# Reading the interface between a nanobody and RsfS

A tryptophan on a strand of RsfS marks a site where aromatic and aliphatic side chains lie beside an acidic loop. The target is this ribosomal silencing factor, from a Gammaproteobacteria bacterium, and the binder is a nanobody.

Target sequence: MSNVDINDVKNIVLESLDNLKTQNIVMIDVSKKSNFTDCLLIGTGTSSTHIKSISNEITENLKKNGYGKLIRGVELDSEWVLIDLFDIVINLMLDDTREFYSLEKLWSAEGSYDSKVTSV

Starting nanobody: QVQLVESGGGLVQAGGSLRLSCAASGATSDIYVMTWFRQAPGKEREFVAAVNLNTGGTTYLPSVKGRFTISRDNAKNTVYLQMSSLKPEDTAVYYCGGRHPFSFIRPNYADYWGQGTQVTVSS

Computed backbone of the complex, before any changes:
Amino acid sequence: MSNVDINDVKNIVLESLDNLKTQNIVMIDVSKKSNFTDCLLIGTGTSSTHIKSISNEITENLKKNGYGKLIRGVELDSEWVLIDLFDIVINLMLDDTREFYSLEKLWSAEGSYDSKVTSV
Amino acid sequence: QVQLVESGGGLVQAGGSLRLSCAASGATSDIYVMTWFRQAPGKEREFVAAVNLNTGGTTYLPSVKGRFTISRDNAKNTVYLQMSSLKPEDTAVYYCGGRHPFSFIRPNYADYWGQGTQVTVSS
Repeated sequence: MSNVDINDVKNIVLESLDNLKTQNIVMIDVSKKSNFTDCLLIGTGTSSTHIKSISNEITENLKKNGYGKLIRGVELDSEWVLIDLFDIVINLMLDDTREFYSLEKLWSAEGSYDSKVTSV
Repeated sequence: QVQLVESGGGLVQAGGSLRLSCAASGATSDIYVMTWFRQAPGKEREFVAAVNLNTGGTTYLPSVKGRFTISRDNAKNTVYLQMSSLKPEDTAVYYCGGRHPFSFIRPNYADYWGQGTQVTVSS
């Protein structure tokens, strides 16, 4: 990705999450263990409508700021929305679904390499 | 390499029961979630139930909750789907899927797939 300011992208995403009151936002550096992305971002929404609204806010704000080309895909499910931004993959989940997959524990505890987990 | 083999499918009358099995072999430590999916003719594959092999937690498609139970036998590397109160709309090919802990994690996805087993529910 040429000319992309990844910190600007992260700031736009985090501001969008905050504006729509996304809960328990966590960023996980997966670049040492993953070949598909550098960063997993996980957040909790209260309903299917809420996580869809958060997703729309993120994608619209990225487009408004000239980052529309980074949106490789959006996968919608009633309990889990995924936004693929190449170097960042965003996961918006209902609480029960988030607890079931336990991505924070998986990436923090599994394997011989440490992943950095940052609460926002 | 992980290999998944489903069994237990068949023809059953509405209201009946079946137990599906998914036997895993090979590098089974590469699986952290086992999932049952199903696909009816002309429809997209859909999630049915899953078990997290690290935590023991389970989750279900709302329309099967209370009728289907996912369970596991770690000694046999086998996951079961006990299906009760079957309805004609449960007719589908049922697939077992396994997720690798450090692969791309997303909805309705698995890294390893079985061949599927047919379940047909007649009225």

All structures here, and all verdicts on binding, come from computation rather than experiment. Each mutant is compared with the parent, the best design up to that point. Residues are numbered sequentially along each chain, not by an antibody scheme, and substitutions are always in the binder.

## CDR2 and CDR1 around target Phe100

Binder Val51, in CDR2, only grazes target Phe100. What does V51P do?

Result: A large predicted loss, and the mutant cannot be placed on the target with confidence. Proline restricts the backbone and lacks an amide hydrogen, so it may distort the strand leading into the CDR2 loop.

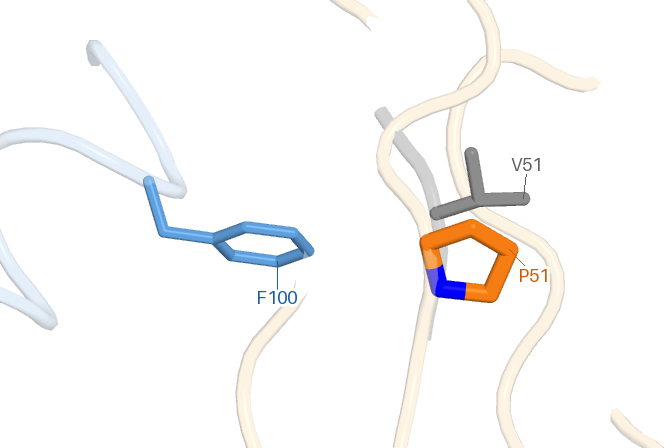
V51P beside target Phe100, with the old side chain in gray, the new one in orange and the target in blue. Each close-up shows one of several predicted models, with close polar atoms joined by dashes; the text counts only contacts that most of the models share.

Binder Thr58, also in CDR2, makes only slight contact with target Phe100. How does T58W fare?

Result: Predicted binding is essentially unchanged, and the parent stays. Tryptophan touches target Phe100 just as lightly, so its extra bulk probably lies outside the interface.

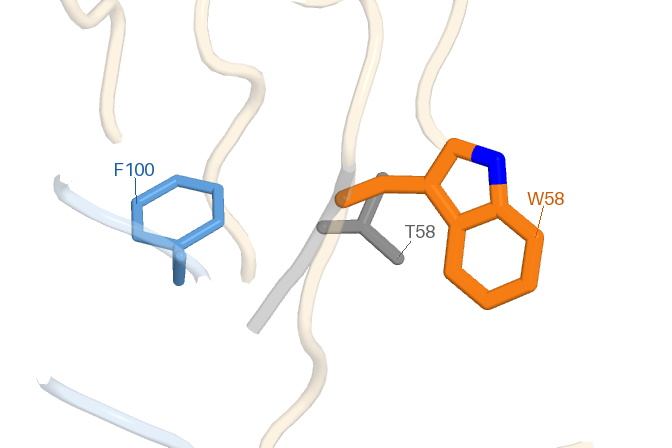
T58W beside target Phe100.

In CDR1, binder Tyr32 rests on target Leu106, and binder Val33 on target Phe100 and Tyr101. What follows from Y32R with V33L?

Result: The pair brings a large predicted loss, with no reliable binding arrangement. A charge beside leucine or a longer side chain against the aromatic rings could spoil the fit, but the two effects cannot be separated.

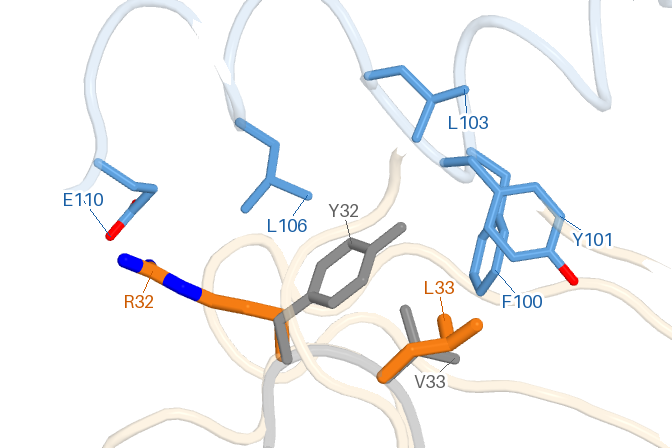
Y32R and V33L laid onto the parent's pose, near target Phe100, Tyr101 and Leu106.

## The helix face and the acidic loop

Binder Asn54 in CDR2 brushes target Leu106, while binder Pro107 in CDR3 lies against target Asp77, Trp80 and Leu82. What happens with N54L and P107R?

Result: A predicted gain makes this mutant the parent. Leu54 packs against target Leu106, and Arg107 meets target Asp77, Glu79 and Tyr101, forming a salt bridge with Glu79. The binder shifts, bringing its Phe104 onto target Leu40. Better hydrophobic contact with the helix may contribute, though this mutant isolates neither substitution.

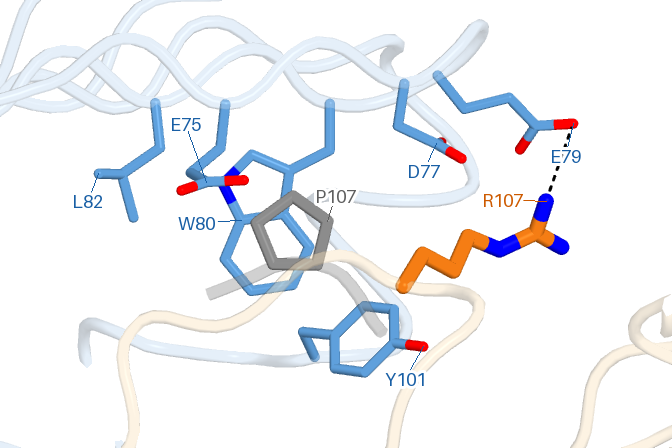
P107R among target Asp77, Glu79, Trp80 and Tyr101.

## CDR3 and the hydrophobic patch

In the parent, binder Phe102 leans on target Trp107. What is the effect of F102G?

Result: The predicted loss is large. Gly102 keeps only a faint contact, with target Phe36. Removing the side chain altogether may both reduce packing and leave this part of CDR3 too flexible.

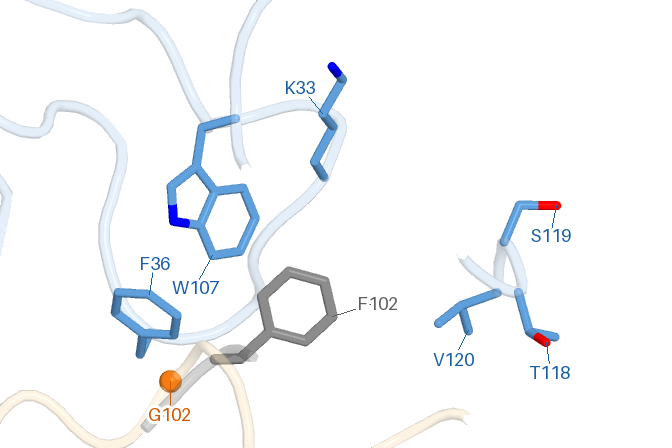
F102G near target Lys33, Phe36 and Trp107.

Binder Phe104 contacts target Phe36, Thr37, Leu40 and Trp107, while binder Ile105 has no lasting partner on the target. How do F104L and I105G perform?

Result: Together they give a predicted gain, and both are carried forward. Leu104 settles among target Phe36, Trp80, Leu82 and Leu103, and Gly105 skims target Glu75, Trp80 and Leu82. Binder Arg99 loses its contact with target Trp80. Leucine may fit this patch better, or glycine may let the loop bend toward it, so the credit remains undivided.

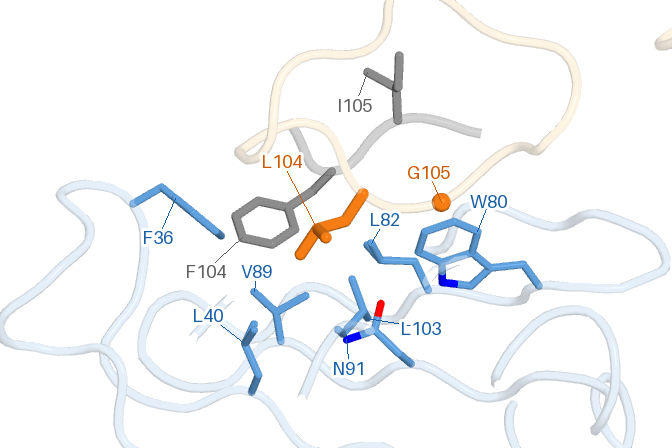
F104L and I105G near target Phe36, Trp80, Leu82 and Leu103.

Binder Ala50 in CDR2 sits against target Phe100, and binder Gly105 lightly touches target Glu75, Trp80 and Leu82. What comes of A50F with G105V?

Result: A large predicted loss follows, and no convincing complex emerges. Both substitutions add bulk close to the target, so crowding at either position is plausible.

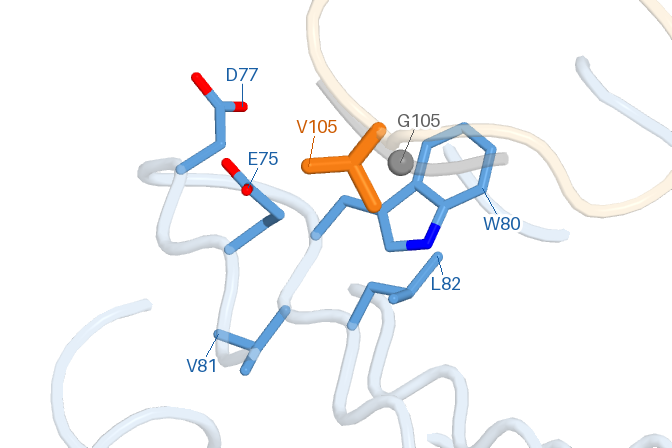
G105V near target Glu75, Trp80 and Leu82.

Binder Leu104 nestles among target Phe36, Trp80, Leu82 and Leu103. What does L104A do?

Result: This substitution alone causes a large predicted loss. Ala104 manages only glancing contact with target Glu75 and Leu82. A methyl group is probably too short to cover the hydrophobic surface that leucine or phenylalanine can reach.

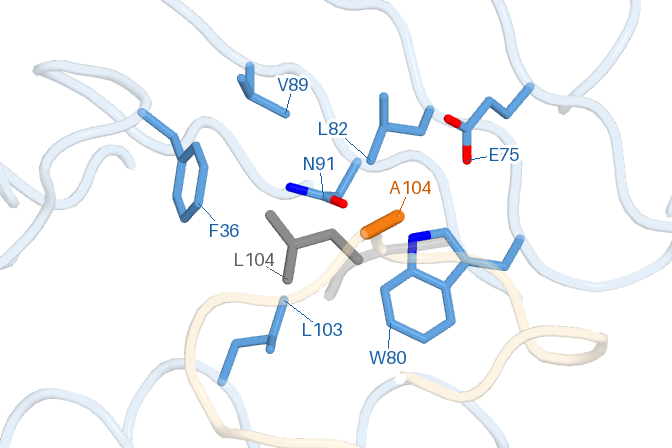
L104A among target Phe36, Trp80, Leu82 and Leu103.

## Between target Leu106 and Trp80

Binder Leu54 lies against target Lys105 and Leu106. Binder Arg107 contacts target Tyr101 and forms a salt bridge with target Glu79. How does L54E with R107P compare?

Result: The outcome is a predicted loss. Glu54 scarcely reaches target Leu106, while Pro107 rests on target Asp77 and Trp80. The binder shifts and its Arg99 regains target Trp80, but its Asn52, Pro101 and Phe102 lose contacts with target Tyr101, Leu106 and Phe36, respectively. A carboxylate may suit the nonpolar helix surface poorly, although this pair alone cannot establish that.

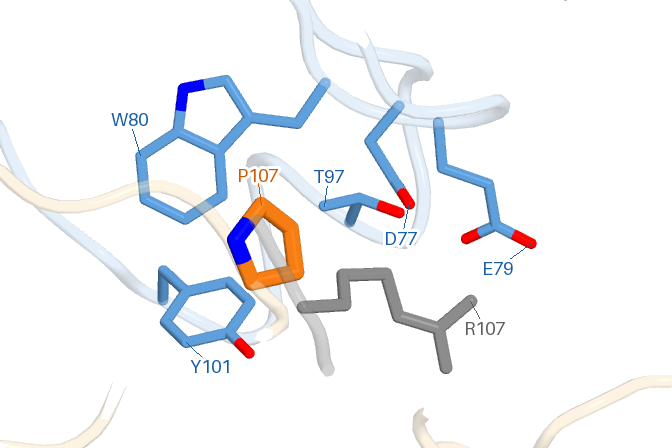
R107P near target Asp77, Glu79, Trp80 and Tyr101.

The parent still has its Leu54 on target Lys105 and Leu106. What about L54P?

Result: It produces a large predicted loss. Pro54 holds no stable contact with the target, probably because its ring reaches less far and reshapes CDR2. Binder Arg107 adds a salt bridge to target Asp77 and a hydrogen bond to target Ser78, but these do not compensate.

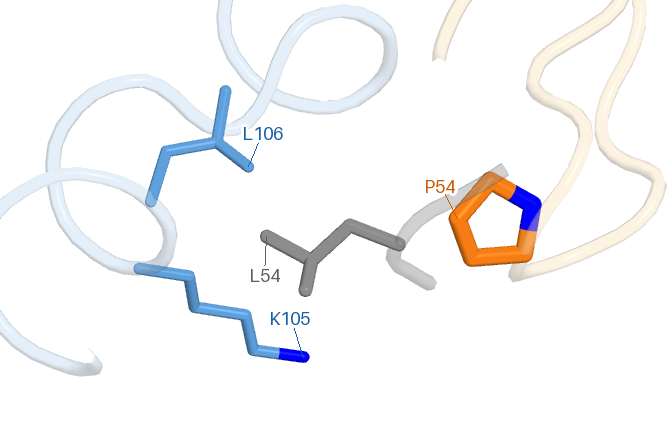
L54P beside target Lys105 and Leu106.

Binder Arg107 pairs with target Glu79 and touches target Tyr101. What does R107P do alone?

Result: Restoring proline yields a predicted gain and a new parent. Pro107 lies against target Asp77, Trp80 and Tyr101. Binder Arg99 regains target Trp80, binder Leu104 reaches target Val89, and the backbone of binder Asn108 hydrogen-bonds to target Tyr101. Proline may hold CDR3 in a shape worth more than the salt bridge.

This mutant differs from the L54E and R107P mutant only at position 54, which points to glutamate as the cause of that predicted loss. It also suggests that N54L drove the predicted gain it shared with P107R, though CDR3 has changed since.

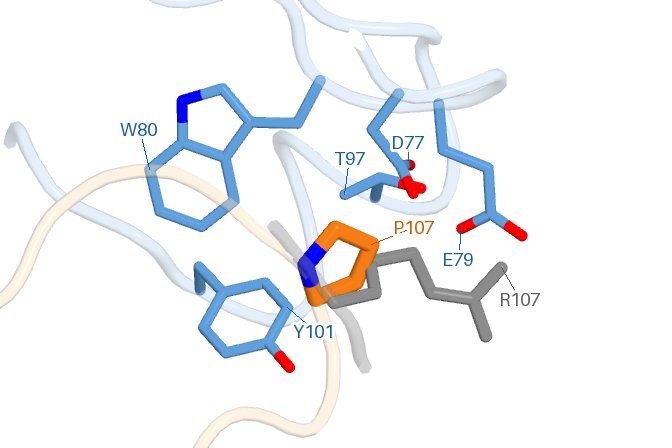
R107P among target Asp77, Glu79, Trp80 and Tyr101.

Binder Arg99 in CDR3 lies against target Trp80 and Tyr101. How does R99W fare?

Result: There is a large predicted loss, even though Trp99 keeps both partners and adds target Leu103. The binder moves, its Leu54 leaving target Leu106 and its Leu104 leaving target Trp80 and Leu103. The rigid indole seems to win local contact by displacing packing elsewhere.

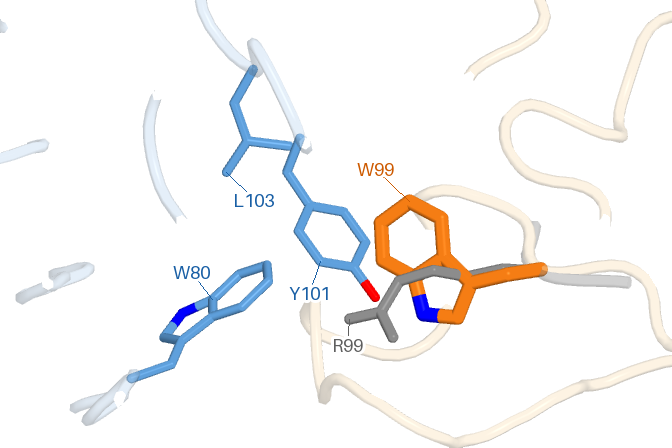
R99W against target Trp80, Tyr101 and Leu103.

## CDR2 along the target helices

Binder Leu54 covers target Lys105 and Leu106. What follows from L54G?

Result: The mutant shows a large predicted loss. Gly54 has no persistent target contact. As the binder shifts, its Asn52 loses the hydrogen bond to target Tyr101, and its Phe102 and Leu104 part from target Phe36 and Trp80, respectively. The leucine at position 54 probably helps set the orientation of the whole nanobody.

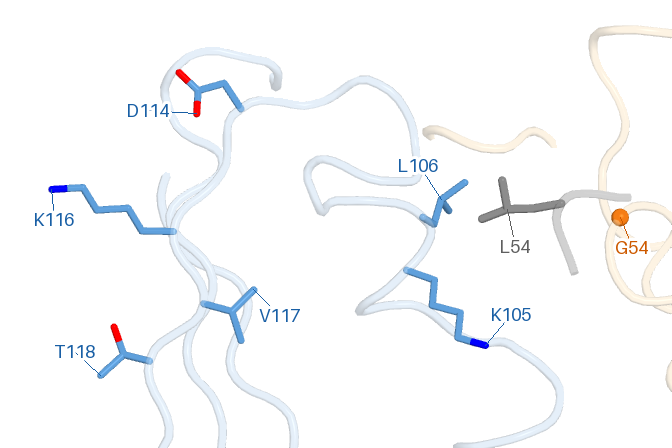
L54G near target Lys105 and Leu106.

Binder Thr55 grazes target Ser102 and Lys105, and binder Gly56 makes no regular target contact. What do T55E and G56N do together?

Result: They lead to a large predicted loss. Glu55 forms a salt bridge with target Lys105, while Asn56 finds no steady partner. The binder repositions, its Leu54 leaving target Lys105 and Leu106 and its Asn52 losing the bond to target Tyr101. The new charge pair may pull the loop aside, or the turn may need glycine's flexibility.

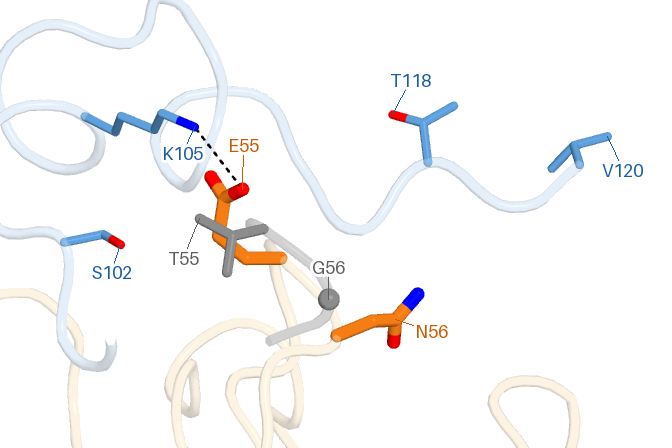
T55E and G56N near target Ser102 and Lys105.

Binder Asn52 touches target Phe100 and hydrogen-bonds to the target backbone at Phe100 and Tyr101. What is the effect of N52S?

Result: A large loss is predicted. Ser52 still touches target Phe100 but makes neither hydrogen bond, probably because its hydroxyl cannot span what the amide does. The binder shifts, its Arg99 and Leu104 losing target Trp80 and its Phe102 losing target Phe36.

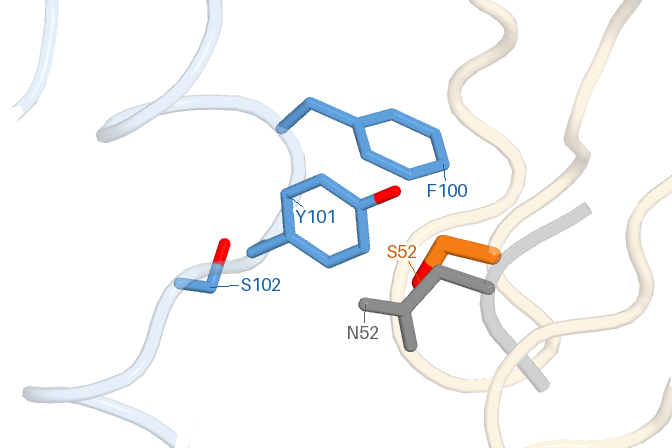
N52S beside target Phe100, Tyr101 and Ser102.

## CDR3 near target Phe36 and Glu75

Binder Phe102 contacts target Ser34, Phe36 and Trp107, while binder Arg106 brushes target Glu75 and Trp80. How does F102S with R106K compare?

Result: Predicted binding holds about level, and the parent is kept. Ser102 rests on target Phe36, and Lys106 just reaches target Glu75. The ring at binder position 102 appears dispensable here, so the predicted loss with F102G may reflect backbone flexibility, although that mutant has a different parent.

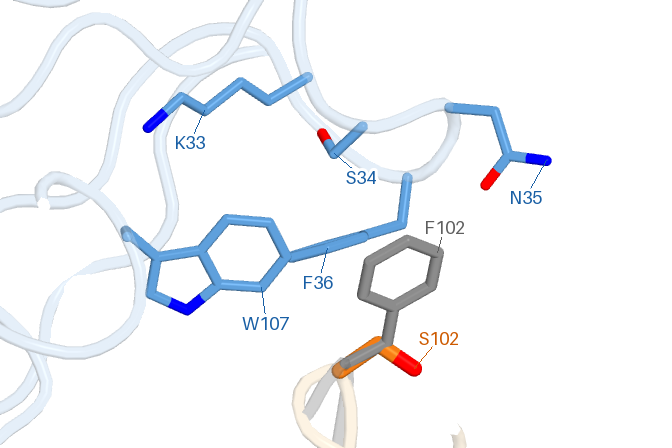
F102S near target Ser34, Phe36 and Trp107.

## The whole interface

The best design carries N54L, F104L and I105G. It shows a large predicted gain over the start, and its interface is modelled with confidence.

Final nanobody: QVQLVESGGGLVQAGGSLRLSCAASGATSDIYVMTWFRQAPGKEREFVAAVNLLTGGTTYLPSVKGRFTISRDNAKNTVYLQMSSLKPEDTAVYYCGGRHPFSLGRPNYADYWGQGTQVTVSS

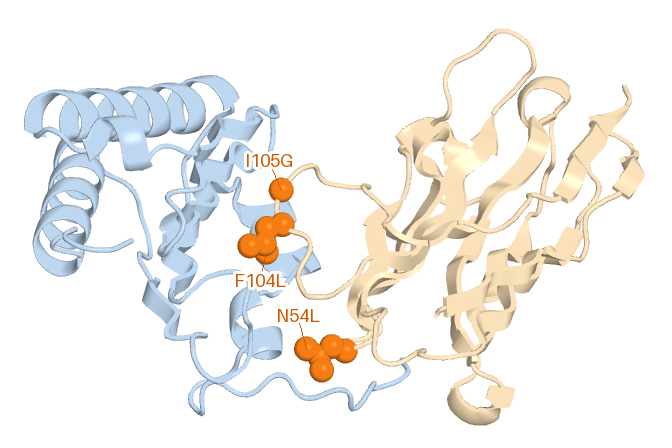
The final complex, with the target in pale blue, the binder in pale orange and the side chains that differ from the start as orange spheres.

The predictions favor leucine at two binder positions: 54, against target Lys105 and Leu106, and 104, in the hydrophobic patch around target Trp80. They also favor asparagine at binder position 52 for hydrogen bonds to the target backbone, with binder Arg99 and Pro107 against target Trp80 and Tyr101. Binder positions 58, 102 and 106 appear more tolerant.

Paired substitutions suggest, less firmly, keeping binder positions 50 and 105 small and retaining binder Tyr32, Val33, Thr55 and Gly56. In the binder, the predictions disfavor proline at 51 or 54, glycine at 54 or 102, glutamate at 54, alanine at 104 and tryptophan at 99. They also weigh against any new salt bridge that comes at the cost of hydrophobic packing or hydrogen bonds to the target backbone.